# A nanobody against a DUF4258 domain-containing protein

The surface this nanobody covered on its target, a DUF4258 domain-containing protein, was built mostly from strands and neighbouring loops. It combined a hydrophobic patch of isoleucines and a tyrosine with several charged side chains, most of them positive.

Target sequence: MNEKLILQTIAFMINNGARIIETGHATERMEERRINKRDIVEILLNPTYISNERESNQYYGKNNYRVMGKHDWSVVVSVYYPEKLIIITVID

Starting nanobody: QVQLVESGGGLVQSGDSLRLSCTASGRISDFLLVGWYRQAPGKRRELVADIFNDGRTNYADSVKGRFTISRDNTKDTVYLQMNSLKPEDTAVYYCNALDLRRSEEYWGKGTQVTVSS

Here is the predicted structure of the unmutated complex.
Amino acid sequence: MNEKLILQTIAFMINNGARIIETGHATERMEERRINKRDIVEILLNPTYISNERESNQYYGKNNYRVMGKHDWSVVVSVYYPEKLIIITVID
Amino acid sequence: QVQLVESGGGLVQSGDSLRLSCTASGRISDFLLVGWYRQAPGKRRELVADIFNDGRTNYADSVKGRFTISRDNTKDTVYLQMNSLKPEDTAVYYCNALDLRRSEEYWGKGTQVTVSS
Repeated sequence: MNEKLILQTIAFMINNGARIIETGHATERMEERRINKRDIVEILLNPTYISNERESNQYYGKNNYRVMGKHDWSVVVSVYYPEKLIIITVID
Repeated sequence: QVQLVESGGGLVQSGDSLRLSCTASGRISDFLLVGWYRQAPGKRRELVADIFNDGRTNYADSVKGRFTISRDNTKDTVYLQMNSLKPEDTAVYYCNALDLRRSEEYWGKGTQVTVSS
């Protein structure tokens, strides 16, 4: 799946009521970096860069993507189409 | 591969209670999230309730106060207690589990719940 299609899929999911689910680790990192859920949604809907984390995956399996947006903040997200987006971590 | 087997569905009257069970083969204790979706004919599959490995729960607005999800890790089983059932609760109820470590999502075959007025 190419990067443009993945971003379109994520946007479609968010706009159609998919749940955005934080792991405990993600919640911790969001608190430390003062990045909230609204920021996550903004990054996912207005990305500046995306990469596939599959080959260098130190987090969770094969559906992980790093999405960068405002302030060069990144979200690592795992996609479970169509119902779930799992926030693995955030990077500032 | 993990298999999820639902049980406890059936035909009941409006106002009745039912308890659904979802039992996993193997390693259910490793799931981040286990829960229930339902699908009525001609409708999209929708979340009913789920429970995280840390005990957090979520419910659809339409079932809050009537349904309770719980988890027994010693039996590798998740329960959905459904009270004050209404005809609009009629659907096939599917168990769903997310094994985040393996990047695997599992679905049961479903159990029919029918609520007559």

Residues are numbered sequentially along each chain, without an antibody numbering scheme. Every structure and binding effect described here was predicted by computation, not measured. Each mutant was built on the current lead, the best design up to that point, and compared with it.

## 1. N58→D

The binder's N58, in CDR2, only grazed the target's R19. Under N58→D, predicted affinity moved upward, and this mutant became the current lead. D58 formed a salt bridge with R19, which was already paired with the binder's D50. Aspartate is about the size of asparagine, so it probably added attraction without requiring more room.

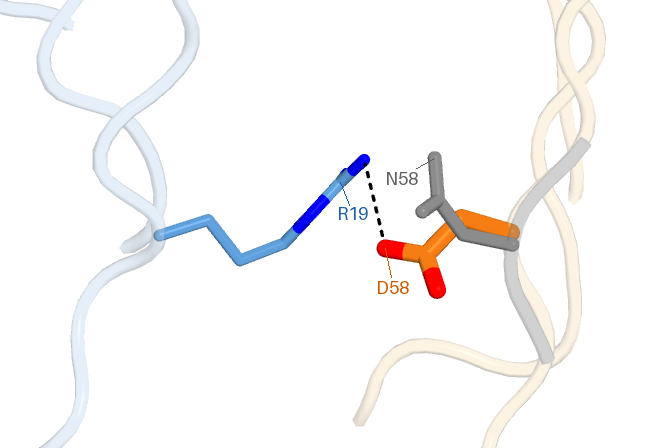
N58→D beside the target's R19, with the old side chain gray, the new one orange and target residues blue. These views use one predicted model apiece and draw its polar contacts as dashes; the text goes by what most predictions agree on, which may be fewer bonds.

## 2. D50→Q + E104→D

The binder's D50 (CDR2) and E104 (CDR3) formed salt bridges with the target's R19 and K62, respectively. What happened to predicted binding with D50→Q + E104→D was that it fell steeply, and the lead was kept. The complex could not be modelled reliably. Glutamine removed a charge and aspartate shortened a side chain's reach, but their effects could not be separated.

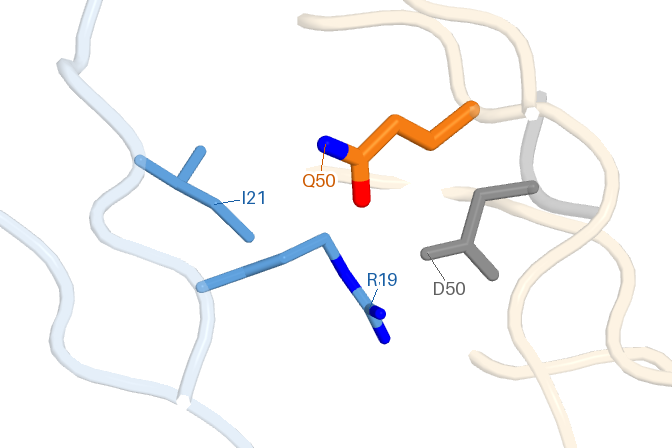
D50→Q with the target's R19 and I21.

## 3. D50→N

This substitution changed only the binder's D50, the partner of the target's R19. Making D50→N sent predicted binding sharply down, and it was discarded. No trustworthy arrangement of the two proteins emerged. Because asparagine keeps nearly the same shape, the missing negative charge was the likely cause.

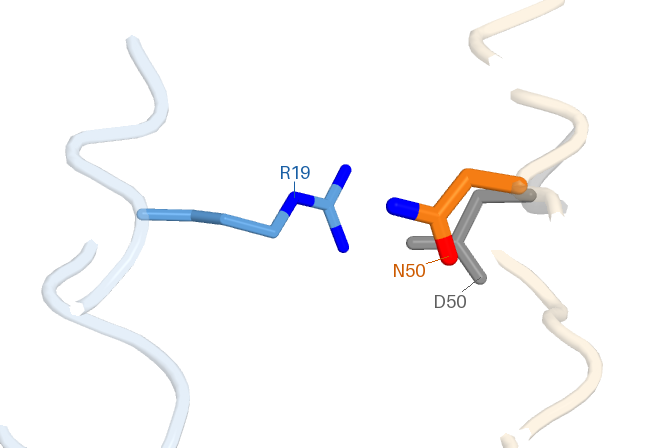
D50→N, laid onto the earlier design's pose, with the target's R19.

## 4. R56→K + L98→E

The binder's R56 (CDR2) hydrogen-bonded to the backbone of the target's E22, while L98 (CDR3) rested against the target's Y80 and I86. In terms of predicted binding, R56→K + L98→E was a large step backward from the current lead, and neither was kept. The binding geometry was uncertain. Burying a carboxylate against hydrophobic residues is usually costly, though the lysine may also have contributed.

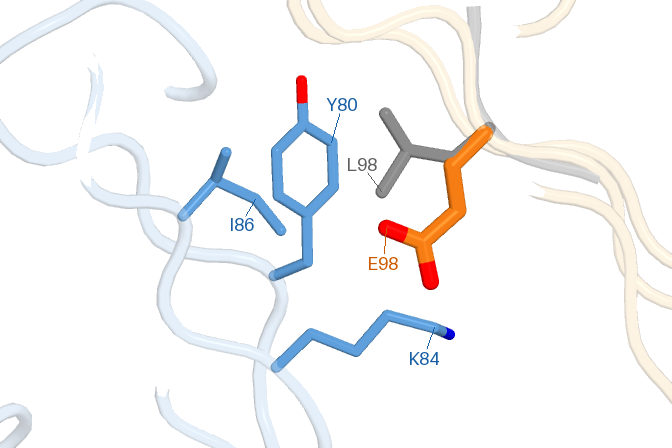
L98→E, laid onto the earlier design's pose, with the target's Y80, K84 and I86.

## 5. L33→W

The binder's L33, in CDR1, lightly brushed the target's I21 and K84. L33→W came out far behind the current lead in predicted binding and was dropped. The model could not settle on a placement for the binder. Light contact need not mean spare room, and the bulky indole may simply not have fitted.

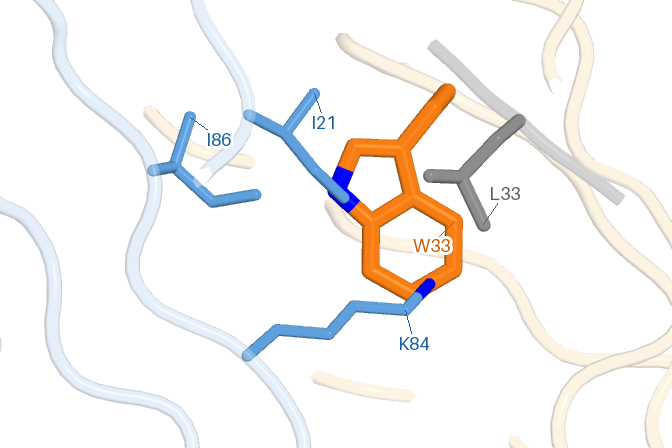
L33→W with the target's I21, K84 and I86.

## 6. R56→F + S103→G

The binder's R56 donated a hydrogen bond to the target's E22 backbone, and S103, in CDR3, lay against the target's K62. Relative to the current lead, R56→F + S103→G made the predicted interaction much weaker, so both were set aside. There was no dependable complex to inspect. Phenylalanine's side chain cannot donate that bond and glycine can loosen a loop, so either could have been responsible.

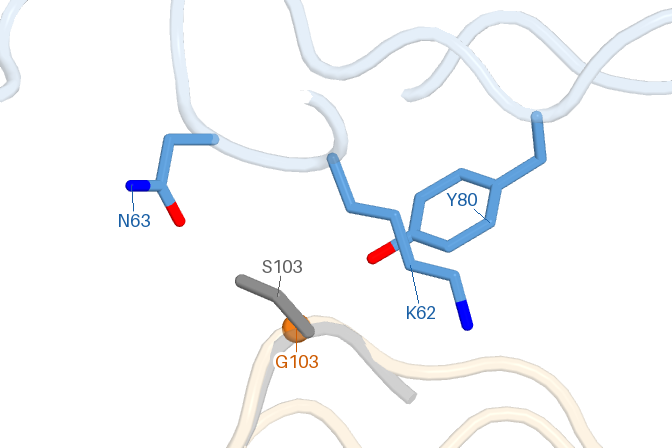
S103→G, laid onto the earlier design's pose, with the target's K62, N63 and Y80.

## 7. E105→Y

The binder's E105, in CDR3, touched the target's Y80 and formed a salt bridge with K84, but also sat near the like-charged E83. Under E105→Y, predicted affinity moved far downward, leaving the lead unchanged. No reliable binding mode was found. Losing the salt bridge probably outweighed any relief from repulsion, and the ring may have added crowding.

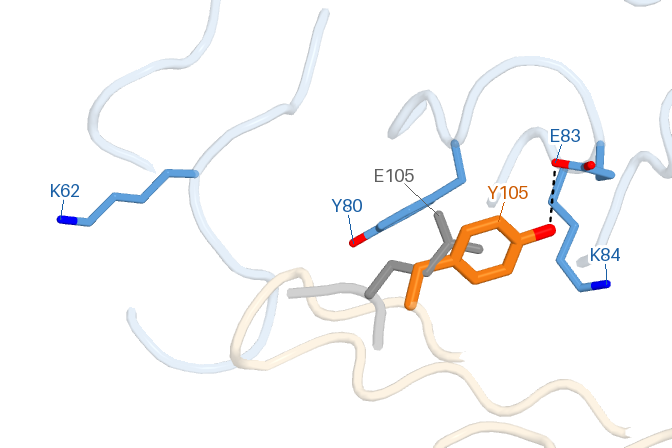
E105→Y with the target's K62, Y80, E83 and K84.

## 8. E105→S

Here a small polar residue replaced the binder's E105, between the target's Y80, E83 and K84. With E105→S, predicted binding went down, and the substitution was not kept. S105 only skimmed Y80 and made no salt bridge. The binder's L33 and R101 gained contact with the target's I21 and Y59, respectively, but its R45 lost a salt bridge to E83. Since both a large and a small neutral residue fared worse, glutamate's charge seemed worth its awkward neighbour.

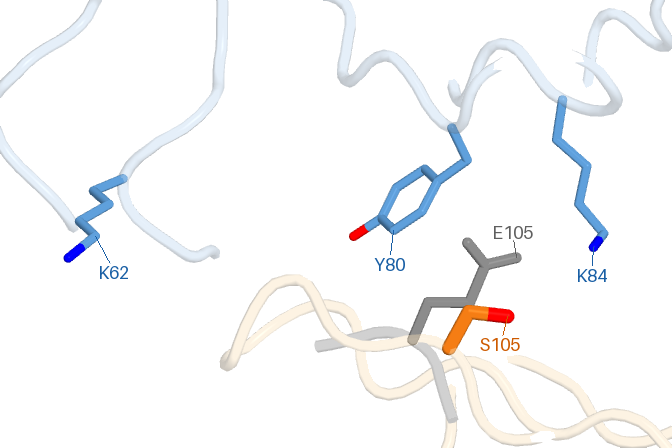
E105→S with the target's K62, Y80 and K84.

## 9. L32→F

The binder's L32, in CDR1, leaned on the target's I86. Making L32→F raised predicted binding, and this mutant became the current lead. F32 kept the I86 contact and extended to I21 and T23, while the binder's S103 and W107 gained contact with the target's G61 and E83, respectively. The broad ring probably covered more of the hydrophobic patch than leucine could.

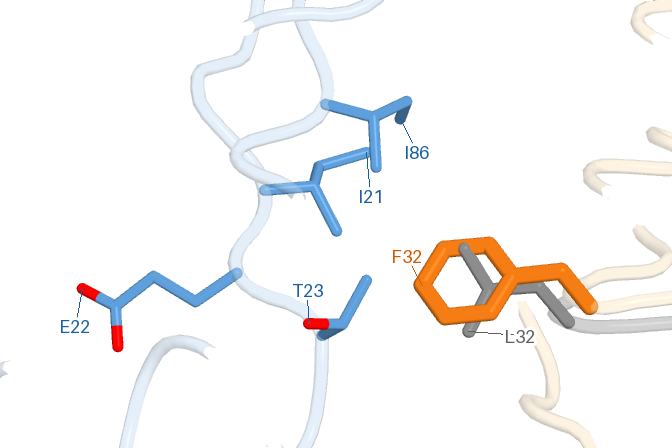
L32→F with the target's I21, E22, T23 and I86.

## 10. R101→F

The binder's R101, in CDR3, made glancing contact with the target's Y59, Y60 and G61. In terms of predicted binding, R101→F was neither a gain nor a loss, so arginine stayed. F101 had no persistent contact with the target, suggesting that this position lay at the fringe of the interface.

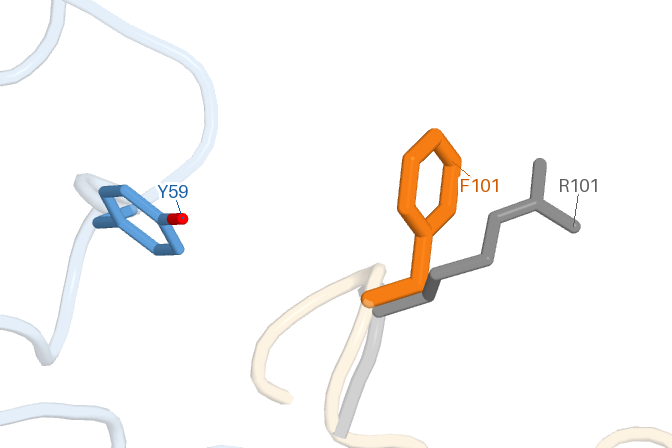
R101→F with the target's Y59.

## 11. L98→G

The binder's L98 sat against the target's Y80 and I86. L98→G finished far behind the current lead in predicted binding and was rejected. The binder's position on the target became uncertain. Removing the side chain probably left a hydrophobic gap and made CDR3 more flexible.

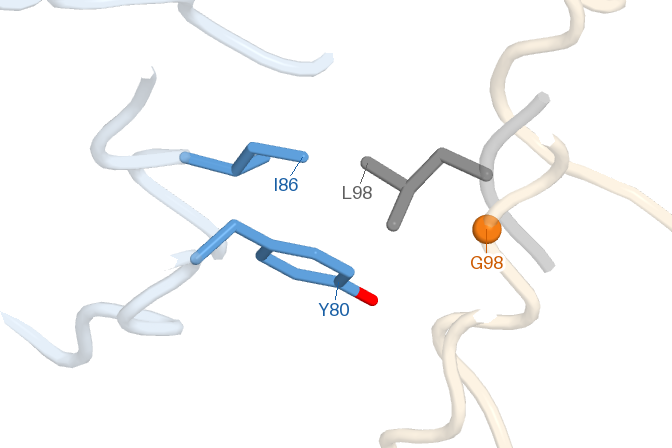
L98→G with the target's Y80 and I86.

## 12. L100→F

The binder's L100, in CDR3, nestled among the target's Y80, I86 and I88. Relative to the current lead, L100→F made the predicted interaction much weaker, and leucine was retained. F100 still touched I86 and I88 but traded Y80 for T23. That shift alone hardly explained so large a loss, though the rigid ring may have suited the space poorly.

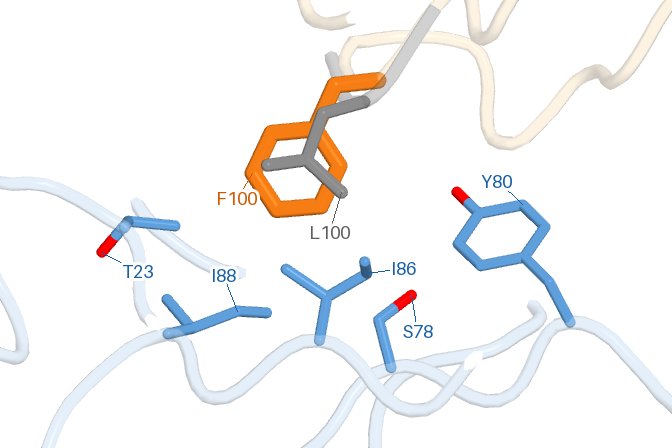
L100→F with the target's T23, S78, Y80, I86 and I88.

## 13. D50→V

This mutant put a hydrophobic residue in place of the binder's D50, opposite the target's R19. Under D50→V, predicted affinity dropped steeply, and the lead stood. The model gave no credible complex. As with asparagine and glutamine, the charge was gone, and D58 apparently could not compensate.

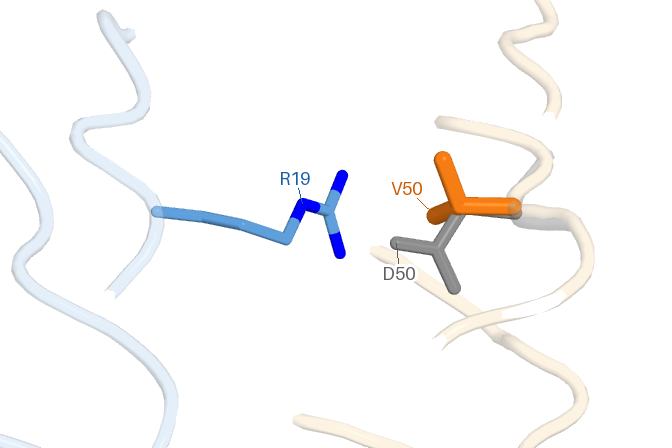
D50→V, laid onto the earlier design's pose, with the target's R19.

## 14. L100→S

Serine replaced the binder's L100, which contacted the target's Y80, I86 and I88. What happened to predicted binding with L100→S was that it went far down, so it was discarded. S100 merely brushed Y59 and Y80. The binder's L33 also lost contact with the target's K84, and its E105 and W107 drew away from E83. Together with the phenylalanine result, this suggested a site needing both hydrophobic bulk and a particular shape.

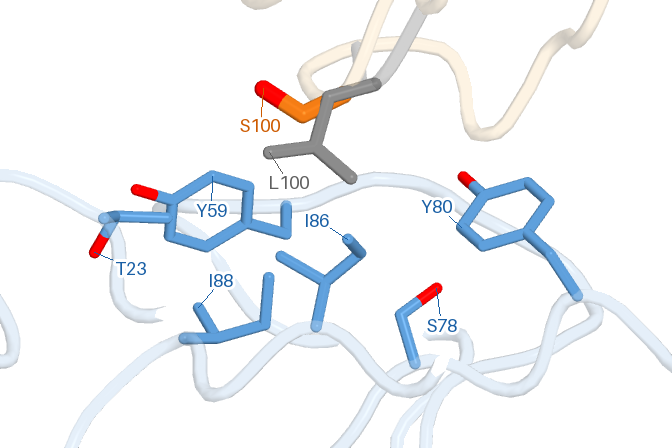
L100→S with the target's T23, Y59, S78, Y80, I86 and I88.

## 15. D58→K

The binder's D58 held a salt bridge with the target's R19. Making D58→K lowered predicted binding, and aspartate stayed. K58 hardly reached R19, and the binder's S103 lost contact with the target's G61. Aspartate had now beaten both a neutral and a positive residue here, consistent with charge pairing.

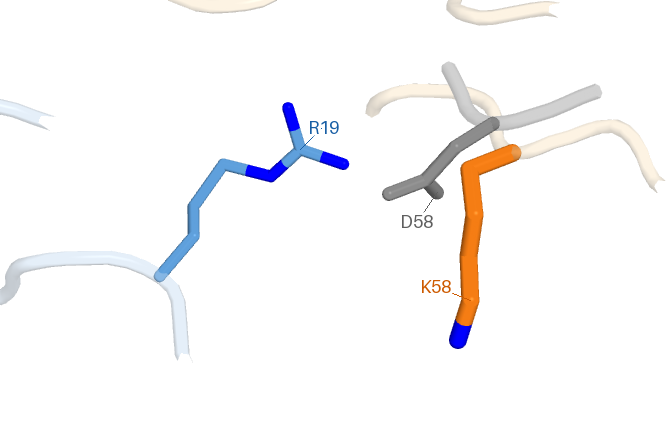
D58→K with the target's R19.

## 16. F32→V

The binder's F32 spanned the target's I21, T23 and I86. In terms of predicted binding, F32→V was a large step backward, and phenylalanine remained. V32 kept no stable target contact, and the binder's W107 lost touch with the target's E83. The order of phenylalanine, leucine and valine suggested that reach mattered here, beyond hydrophobicity alone.

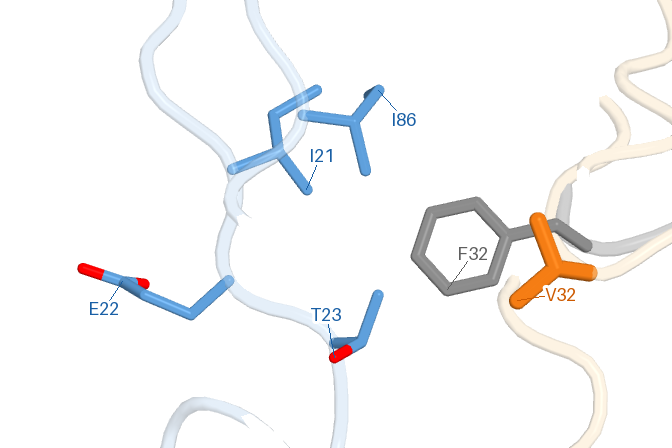
F32→V with the target's I21, E22, T23 and I86.

## 17. F52→R + L98→I

The binder's F52, in CDR2, lay against the target's I21, and L98 against Y80 and I86. F52→R + L98→I came out ahead of the current lead in predicted binding, and both were carried forward. R52 hydrogen-bonded to the target's E22 backbone as the binder's R56 gave up that bond. I98 kept Y80 and touched K84 instead of I86, while the binder's Y37 lost a hydrogen bond to the target's R19. Arginine may have anchored CDR2 better, or isoleucine may have fitted more snugly, but neither was tested alone.

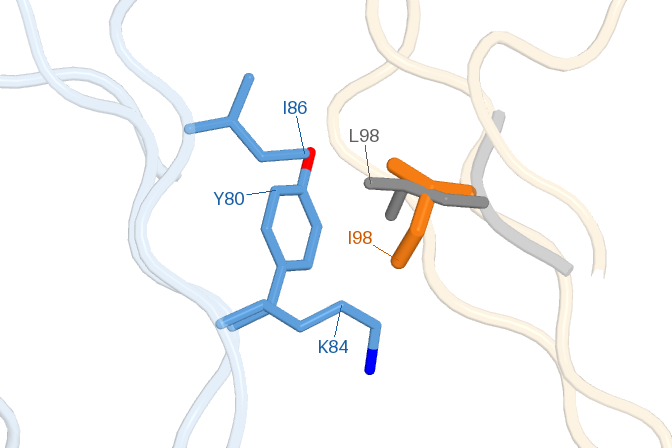
L98→I with the target's Y80, K84 and I86.

## The final design

The best design overall carried L32→F + F52→R + N58→D + L98→I. It was predicted to bind far better than the starting nanobody, with a confidently modelled interface.

Final sequence: QVQLVESGGGLVQSGDSLRLSCTASGRISDFFLVGWYRQAPGKRRELVADIRNDGRTDYADSVKGRFTISRDNTKDTVYLQMNSLKPEDTAVYYCNAIDLRRSEEYWGKGTQVTVSS

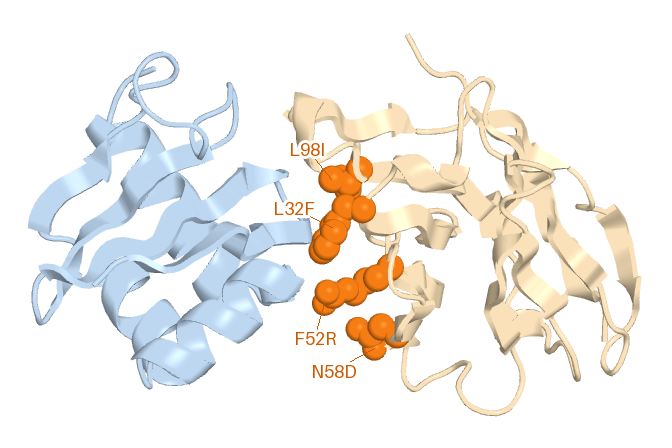
The final complex, with the target pale blue, the binder pale orange and side chains that differ from the start as orange spheres.

## What this target wants from a binder

The predictions favored acidic residues facing the target's positive charges: D50 and D58 at R19, and E105 at K84. The binder's E104 and R45 paired with the target's K62 and E83, while its Y37 and N96 hydrogen-bonded to K84, although none of these was tested alone.

Over the target's I21, Y80, I86 and I88, the predictions favored hydrophobic side chains matched to each site: phenylalanine at binder position 32, leucine or isoleucine at 98, and leucine at 100. Arginine at 52, bonding to the target's E22 backbone, was favored in combination with I98. Position 101 appeared to contribute little.

The changes to avoid, by these predictions, were neutralizing binder positions 50 or 105, making 58 positive, shrinking 32, 98 or 100, and putting large rings at 33 or 100.